Mutating a minibinder against ClpS

The target was the ATP-dependent Clp protease adapter ClpS, from an unclassified Rhizobium.

Target sequence: MSDNNTIITPKTVVKPKVEKPRLYKVMLFNDDYTPREFVLAVLNAVFKTGESAGYRIMMTAHKLGKSVVAVYTRDVAETKVKEAMDWSKQAGFPLMFTAEPEE

Starting binder: MSEERKRLAEKARKKVEEAFENGASPEELFKLFKKELREVIKNEEEFEKILKRVEKVYEFYKKSYSKAPLEIFLAAMKSHFRYISGDAEKF

Computed backbone of the complex, before any changes:
């Protein structure tokens, strides 16, 4: 915790509000080494895209350099990114994903 | 790359895929991969390099807590044969 500023929040109400979870985009980045069928397998197995959507996601990254794979809460997004990248590392491929705040 | 090596790599990839579709266990798939890879790659250093990468995926599959499907292990085996055959479609 770092309170870098002098902002003081007054204590008025103890009842917590239900906050909307901060959402994170999982991004896939193109590379020119990883075989497409490996990319599709990771998308399907880790992110549950299905064949059709996985192919679209992959081709968007191919054409534009990156693509949105899915949106999750932070912890889920970070966990799935780590899973996907760990599989890629073991197989010897440079496949890259990130988890970025949607807003 | 010789046409014979390309043909052998394609056959090996299809054998692994077929074994998966016929219900081969992960252990059986890895044994088949190793056997087929030996037939395609004669150079010992090249063989060991590829085998080690796929073996790491197999070991990671066995330790996975995410229940990632066998699909990724299969894709790793097939992808390395596609590289050998020169028909890997790159991302």
């Amino acid at each position: 915790m770092s309170d870098n500023n002098t902002i003081i929040t007054p204590k008025t109400v103890v009842k917590p509000k239900v906050e909307k979870p901060r959402l994170y985009k999982v991004m896939l980045f193109n590379d020119d080494y990883t075989p497409r069928e490996f990319v599709l397998a990771v998308l399907n197995a880790v992110f549950k895209t299905g064949e059709s959507a996985g192919y679209r996601i992959m081709m968007t990254a191919h054409k534009l350099g990156k693509s949105v794979v899915a949106v999750y809460t932070r912890d889920v997004a970070e966990t799935k990114v780590k899973e996907a990248m760990d599989w890629s590392k073991q197989a010897g491929f440079p496949l890259m994903f990130t988890a970025e705040p949607e807003e | 790359m010789s046409e014979e090596r390309k043909r052998l790599a394609e056959k090996a990839r299809k054998k692994v895929e077929e074994a998966f579709e016929n219900g081969a266990s992960p252990e059986e798939l890895f044994k088949l991969f190793k056997k087929e890879l030996r037939e395609v790659i004669k150079n010992e250093e090249e063989f060991e390099k590829i085998l080690k990468r796929v073996e790491k995926v197999y070991e990671f599959y066995k330790k996975s807590y995410s229940k990632a499907p066998l699909e990724i292990f299969l894709a790793a085996m097939k992808s390395h044969f596609r590289y050998i055959s020169g028909d890997a479609e790159k991302f």

Every structure and outcome described here came from a model's prediction, and none from an experiment.

We began with R53V. Assuming the binder acquired this mutation, the complex was predicted to be less stable. Arg53, in the binder's third helix, had rested against the target's Gly92. Valine touched the neighboring Ala91 instead, and the binder's Lys56 lost its packing on the target's Gln90. A short, branched side chain probably lacked the reach this spot called for, so the starting design remained the parent.

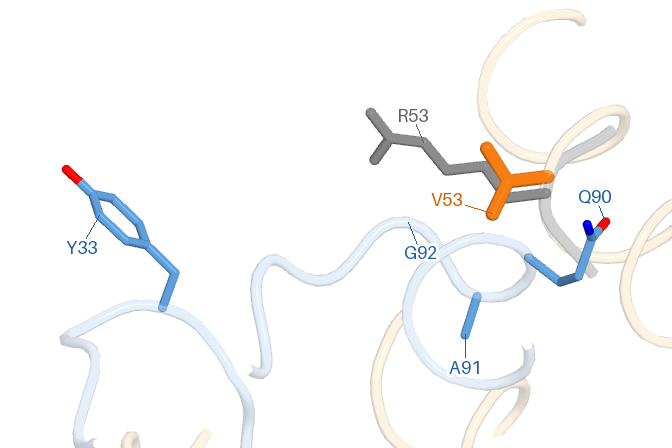
R53V near target residues Tyr33, Gln90, Ala91 and Gly92, with the old side chain in gray, the new one in orange and the target's residues in blue. Each close-up shows one of several predicted models, with close polar atoms joined by dashes; the description keeps to bonds found in a majority of the models.

With H80L/K90Y/F91L, the predicted association with the target seemed to improve, and this variant became the parent. In the binder's fourth helix, Leu80 gave up the histidine's hydrogen bond to the backbone of the target's Ala91 and only grazed Phe93. In the binder's tail, Lys90 had packed against the target's Asp32, whereas tyrosine lay along the whole loop from Asp32 to Pro35. The terminal Leu91 touched the target's Asn30, Asp31 and Val39, a smaller patch than phenylalanine had covered, and the backbone hydrogen bonds from both tail positions survived.

Elsewhere, the binder's Arg53 gained a hydrogen bond to the backbone of Ala91, its Glu89 formed a salt bridge with the target's Arg36, and its Tyr83 let go of the target's Tyr33. With three mutations arriving together, this round could credit none individually.

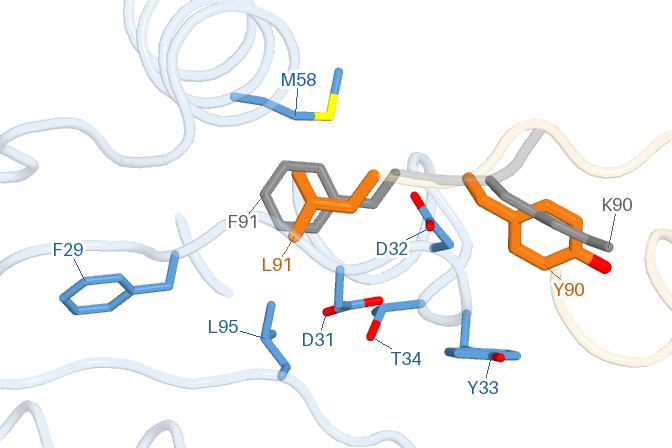
F91L and K90Y with target residues Phe29, Asp31, Asp32, Tyr33, Thr34, Met58 and Leu95.

The I72Y change seemed to hurt predicted binding badly. Ile72, in the binder's fourth helix, had nestled among the target's Phe38, Ala41, Val42, Ala45 and Trp87. With tyrosine there, the binder could no longer be placed reliably on the target. The likely explanation was that this hydrophobic hollow had no room for a long ring ending in a hydroxyl.

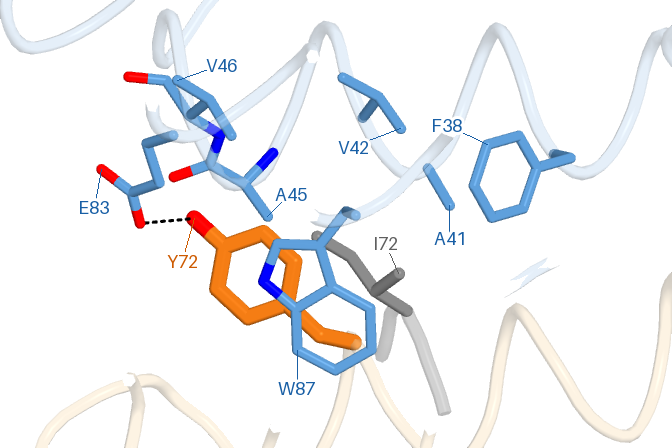
I72Y with target residues including Phe38, Ala41, Val42, Ala45 and Trp87.

We scored I72R next, and the predicted verdict was strongly detrimental. Again the binding geometry was uncertain, leaving no new contacts to interpret. Arginine would have brought both extra length and a charge into nonpolar surroundings. Taken together, the two substitutions suggested that the site preferred a compact hydrocarbon, and Ile72 stayed.

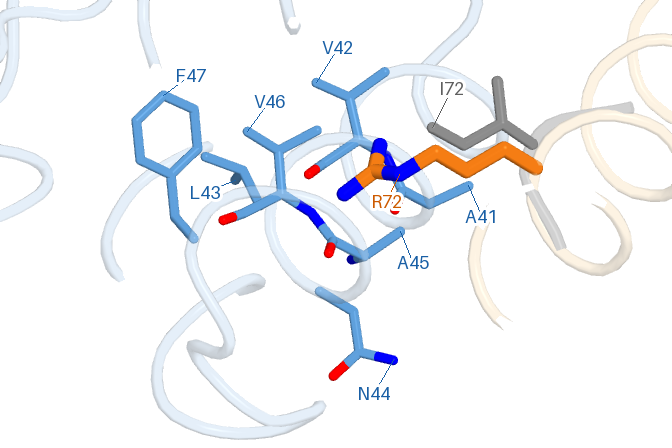
I72R, laid onto the parent's pose, with target residues Ala41 through Phe47.

Assuming the binder acquired R82K, the complex was expected to be about as stable as before. Arg82, further along the fourth helix, had formed a salt bridge with the target's Glu37, while lysine made no lasting contact. That bridge apparently contributed little, perhaps because the binder's Lys78 also paired with Glu37. We kept the parent.

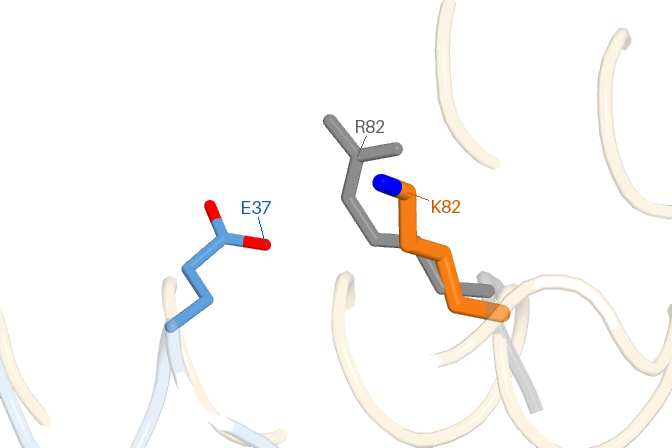
R82K beside the target's Glu37.

With A75H, the modelled association seemed to deteriorate sharply. The binder's Ala75 had sat against the target's Phe38, one helical turn from Ile72, and the histidine variant found no dependable binding position. An alanine at an interface can look like spare room, but here it probably allowed a close approach that an imidazole ring obstructed.

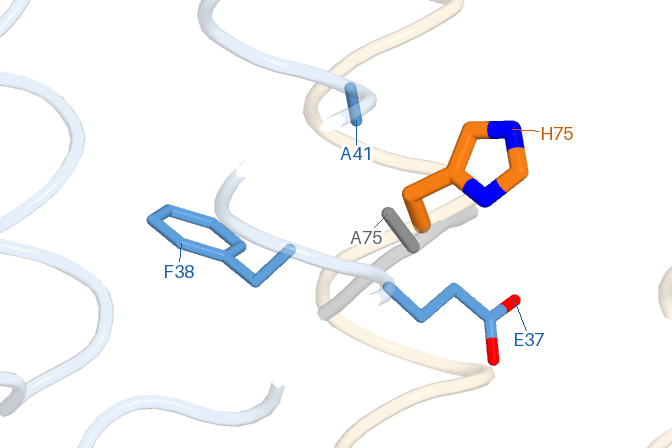
A75H with target residues Glu37, Phe38 and Ala41.

The V57L change seemed to help in the prediction, and it was carried forward. In the binder's third helix, leucine packed against the same target residues as valine had: Trp87, Gln90 and Ala91. Some contacts elsewhere actually lapsed, including Ala75's with the target's Phe38 and Glu89's salt bridge with the target's Arg36. The contacts alone did not explain the gain. Leucine may have filled the space better, and it also generally suits a helix better than valine, which branches right beside the backbone.

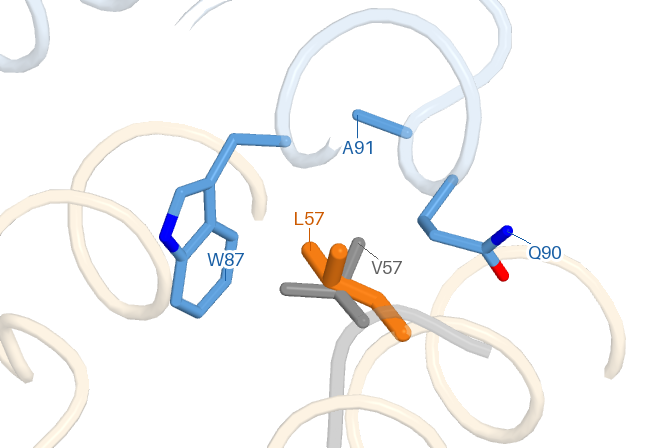
V57L with target residues Trp87, Gln90 and Ala91.

When we scored L57I/F60M/Y90P, the predicted verdict was detrimental. In the third helix, Ile57 retained leucine's partners, and Met60 retained phenylalanine's, the target's Asp86, Trp87 and Gln90. In the tail, Pro90 kept the backbone hydrogen bond to the target's Arg36 and still touched Asp32 and Tyr33, but no longer covered Thr34 or Pro35. The binder's Tyr61 also lost touch with Trp87, although a few contacts returned along the fourth helix. The reduced coverage of the loop was a plausible cost, but the three mutations could not be separated, and none was kept.

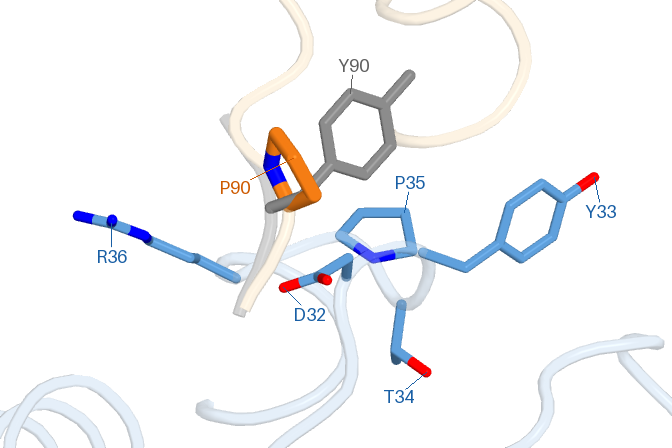
Y90P with target residues Asp32 through Arg36.

Assuming the binder acquired L57Y, the complex was predicted to be far less stable. Tyrosine still met the target's Trp87, Gln90 and Ala91, but the binder's nearby Phe60 lost its contact with Asp86. The larger ring may have pushed the helices out of their best fit. Valine, leucine and tyrosine had all touched the same residues with different outcomes, which pointed to size and shape as what mattered. Leu57 remained.

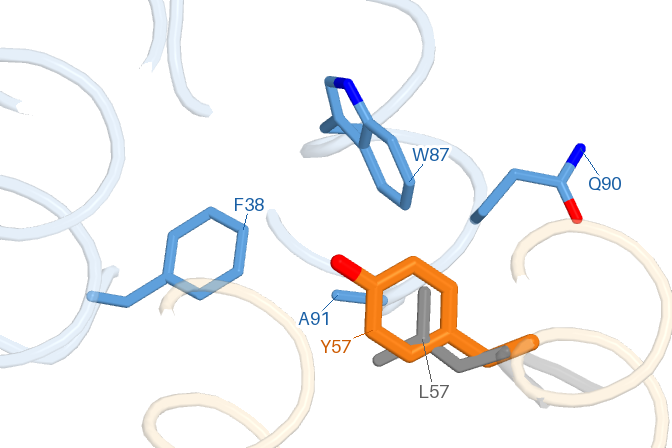
L57Y with target residues Phe38, Trp87, Gln90 and Ala91.

With Y90R, the predicted association seemed to weaken. Like proline, arginine preserved the backbone hydrogen bond to the target's Arg36 and the packing on Asp32 and Tyr33, while giving up Thr34 and Pro35. Elsewhere, the binder's Leu91 reached the target's Met58, and its Ile72 slipped off Ala41. Because this mutation came alone, it gave firmer support for keeping Tyr90, whose flat ring probably covered the loop better than a flexible chain could.

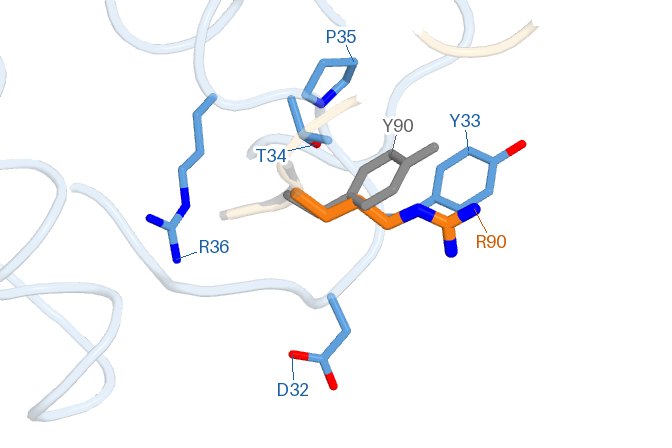
Y90R with target residues Asp32 through Arg36.

The L91F change, which restored the binder's original terminal residue, seemed to hurt predicted binding a great deal. Phenylalanine kept leucine's contacts and its backbone hydrogen bonds with the target's Thr34 and His62, and it added Leu28, Phe29, Met58, Ala61 and Leu95, along with packing on Thr34. Meanwhile, the binder's Tyr90 came away from Asp32 and Thr34. Perhaps the ring crowded the pocket or shifted the tail at its neighbor's expense, though the contacts hardly accounted for so large a drop. Touching more of the target had not made a better design, and we kept Leu91.

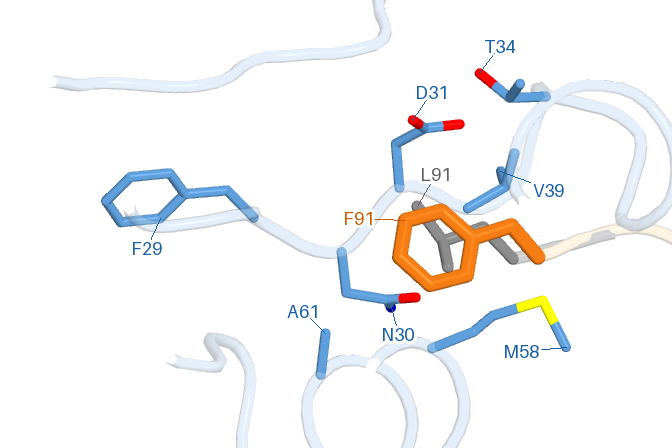
L91F with target residues Phe29, Asn30, Asp31, Thr34, Val39, Met58 and Ala61.

We then scored P69N, and the predicted verdict was beneficial, making it the new parent. In the preceding design, Pro69, near the start of the binder's fourth helix, had packed against the target's Trp87. Asparagine maintained that contact and added a hydrogen bond, which proline's side chain cannot make. That bond may have outweighed the loss of the binder's Tyr61 contact with Trp87 and of its Glu71 hydrogen bond to the target's Asn44.

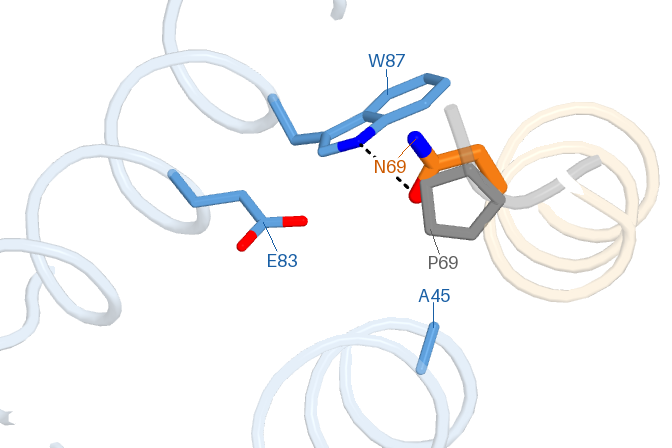
P69N with target residues Ala45, Glu83 and Trp87.

Assuming the binder acquired F60I, the complex was expected to be much less stable. Phe60 had spanned the target's Asp86, Trp87 and Gln90, but isoleucine fell short of Asp86. The binder's Arg53 also traded its hydrogen bond to the backbone of the target's Ala91 for simple packing. Hydrophobicity alone seemed insufficient here, where the reach of the ring probably mattered, and Phe60 stayed.

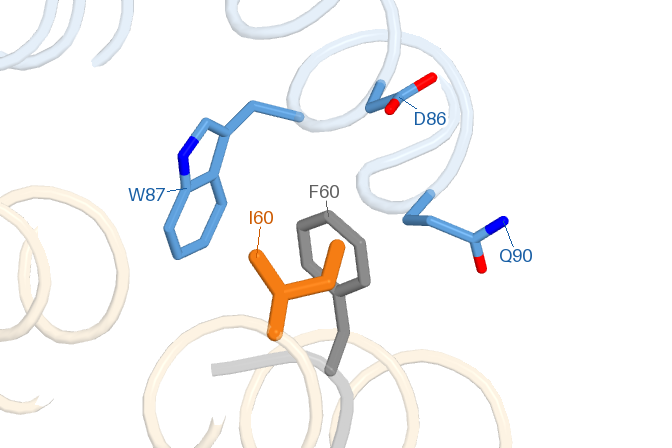
F60I with target residues Asp86, Trp87 and Gln90.

With Y83M, the modelled association seemed to improve, and we carried the mutation forward. Tyr83, late in the binder's fourth helix, had touched the target in the starting design but made no consistent contact in this parent. Methionine packed against the target's Pro35 and Phe93. Its flexible, nonpolar chain presumably settled onto a patch that the rigid ring no longer fitted.

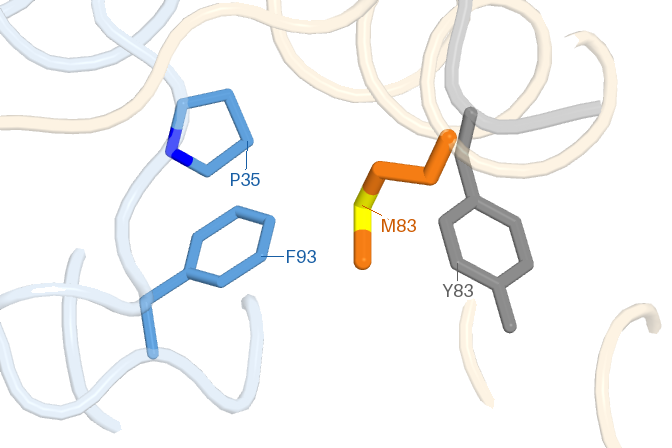
Y83M with target residues Pro35 and Phe93.

The S79G change seemed to do next to nothing to predicted binding. Ser79, in the same helix, had packed on the target's Pro35, while glycine only brushed Pro35 and Glu37. The binder's Tyr90 lost Pro35 as well, but its Arg53 and Arg82 gained packing on the target's Gly92 and Glu37, respectively. Either these shifts balanced out or the serine side chain mattered little. The parent was unchanged.

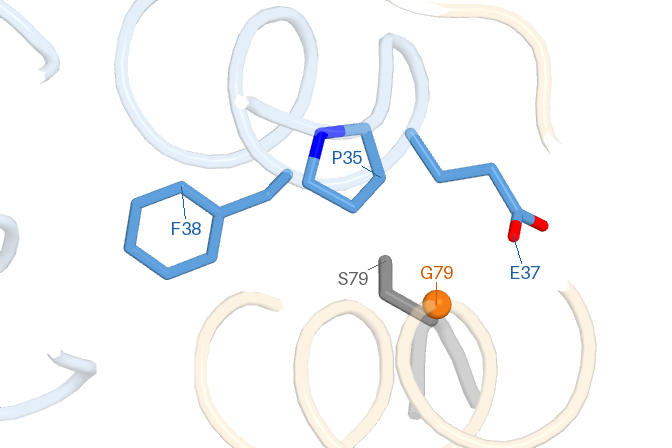
S79G with target residues Pro35, Glu37 and Phe38.

We scored F60I again, now in the parent carrying Met83, and the predicted verdict was detrimental, though less severely than before. Isoleucine once more held the target's Trp87 and Gln90 and missed Asp86. The binder's Glu17 also came close to the target's Glu37, a potentially repulsive pairing. Losing the same contact in both backgrounds strengthened the case for keeping phenylalanine.

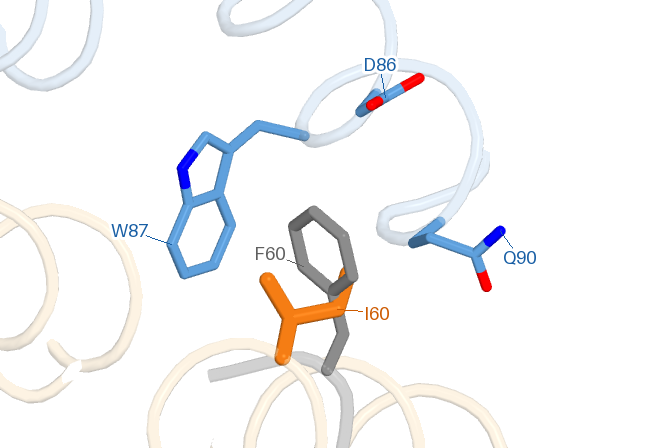
F60I in the Met83 parent, with target residues Asp86, Trp87 and Gln90.

Assuming the binder acquired K78Q/Y90R/L91R, the complex was predicted to be far less stable. No trustworthy arrangement emerged, so we could reason only from the parent. Glutamine could not reproduce Lys78's salt bridge with the target's Glu37, arginine at position 90 had already fared poorly alone, and Arg91 would have put a charge into a partly hydrophobic pocket. Any of these could have contributed, and all were dropped.

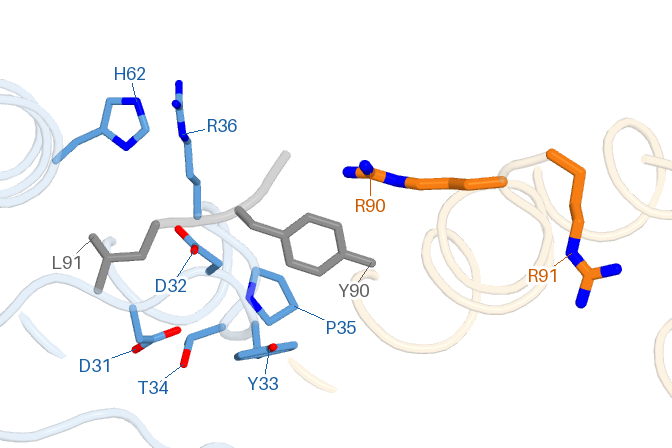
L91R and Y90R, laid onto the parent's pose, with target residues Asp31 through Arg36 and His62.

With R53A/K56R/L91I, the predicted association seemed to deteriorate. Ala53 lost arginine's hydrogen bonds to the backbone of the target's Ala91 and Gly92 and only skimmed Gln90. Arg56, like the lysine before it, hardly met Gln90. Ile91 kept the tail's backbone bonds and the contacts with the target's Asp31 and Val39, but exchanged Asn30 for packing on Leu28, Thr34 and Met58. Shortening residue 53 was a reasonable suspect, given R53V, although this round did not isolate it.

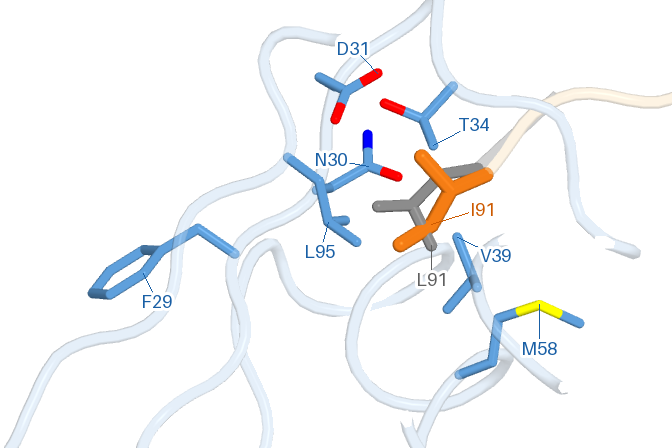
L91I with target residues Phe29, Asn30, Asp31, Thr34, Val39, Met58 and Leu95.

The best design was therefore the parent established by Y83M, which carried V57L/P69N/H80L/Y83M/K90Y/F91L. It was predicted to bind far better than the starting design, with a confidently modelled interface.

Final binder: MSEERKRLAEKARKKVEEAFENGASPEELFKLFKKELREVIKNEEEFEKILKRVEKLYEFYKKSYSKANLEIFLAAMKSLFRMISGDAEYL

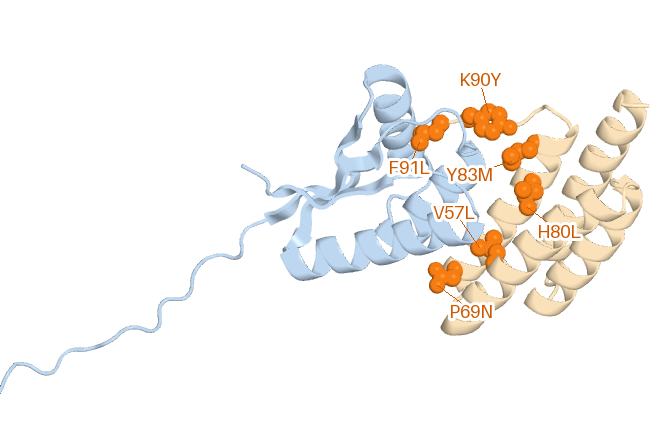
The whole final complex, with the target in pale blue, the binder in pale orange and the side chains that differ from the start as orange spheres.

So what did this target want? In the binder's fourth helix, the predictions favored a compact, hydrophobic Ile72 between the target's Phe38 and Trp87, a small Ala75, and a flexible, nonpolar Met83 on Pro35 and Phe93. They also preferred asparagine at position 69, although its hydrogen bond to Trp87 was not evident in the final model. In the third helix, they favored Leu57 and the aromatic Phe60 against the target's Trp87 and Gln90, with a long Arg53 reaching the backbone of Ala91 and Gly92.

In the binder's tail, they favored backbone hydrogen bonds to the target's Thr34, Arg36 and His62, with Tyr90 spread along the loop and, beside it, leucine over phenylalanine in the pocket. Positions 79 and 82 tolerated the substitutions tried, while Leu80 and Lys78 were never tested alone. What the predictions warned against was a bulky ring at binder positions 57, 72 or 75, arginine at 72 or 90, and shorter side chains at 53 or 60.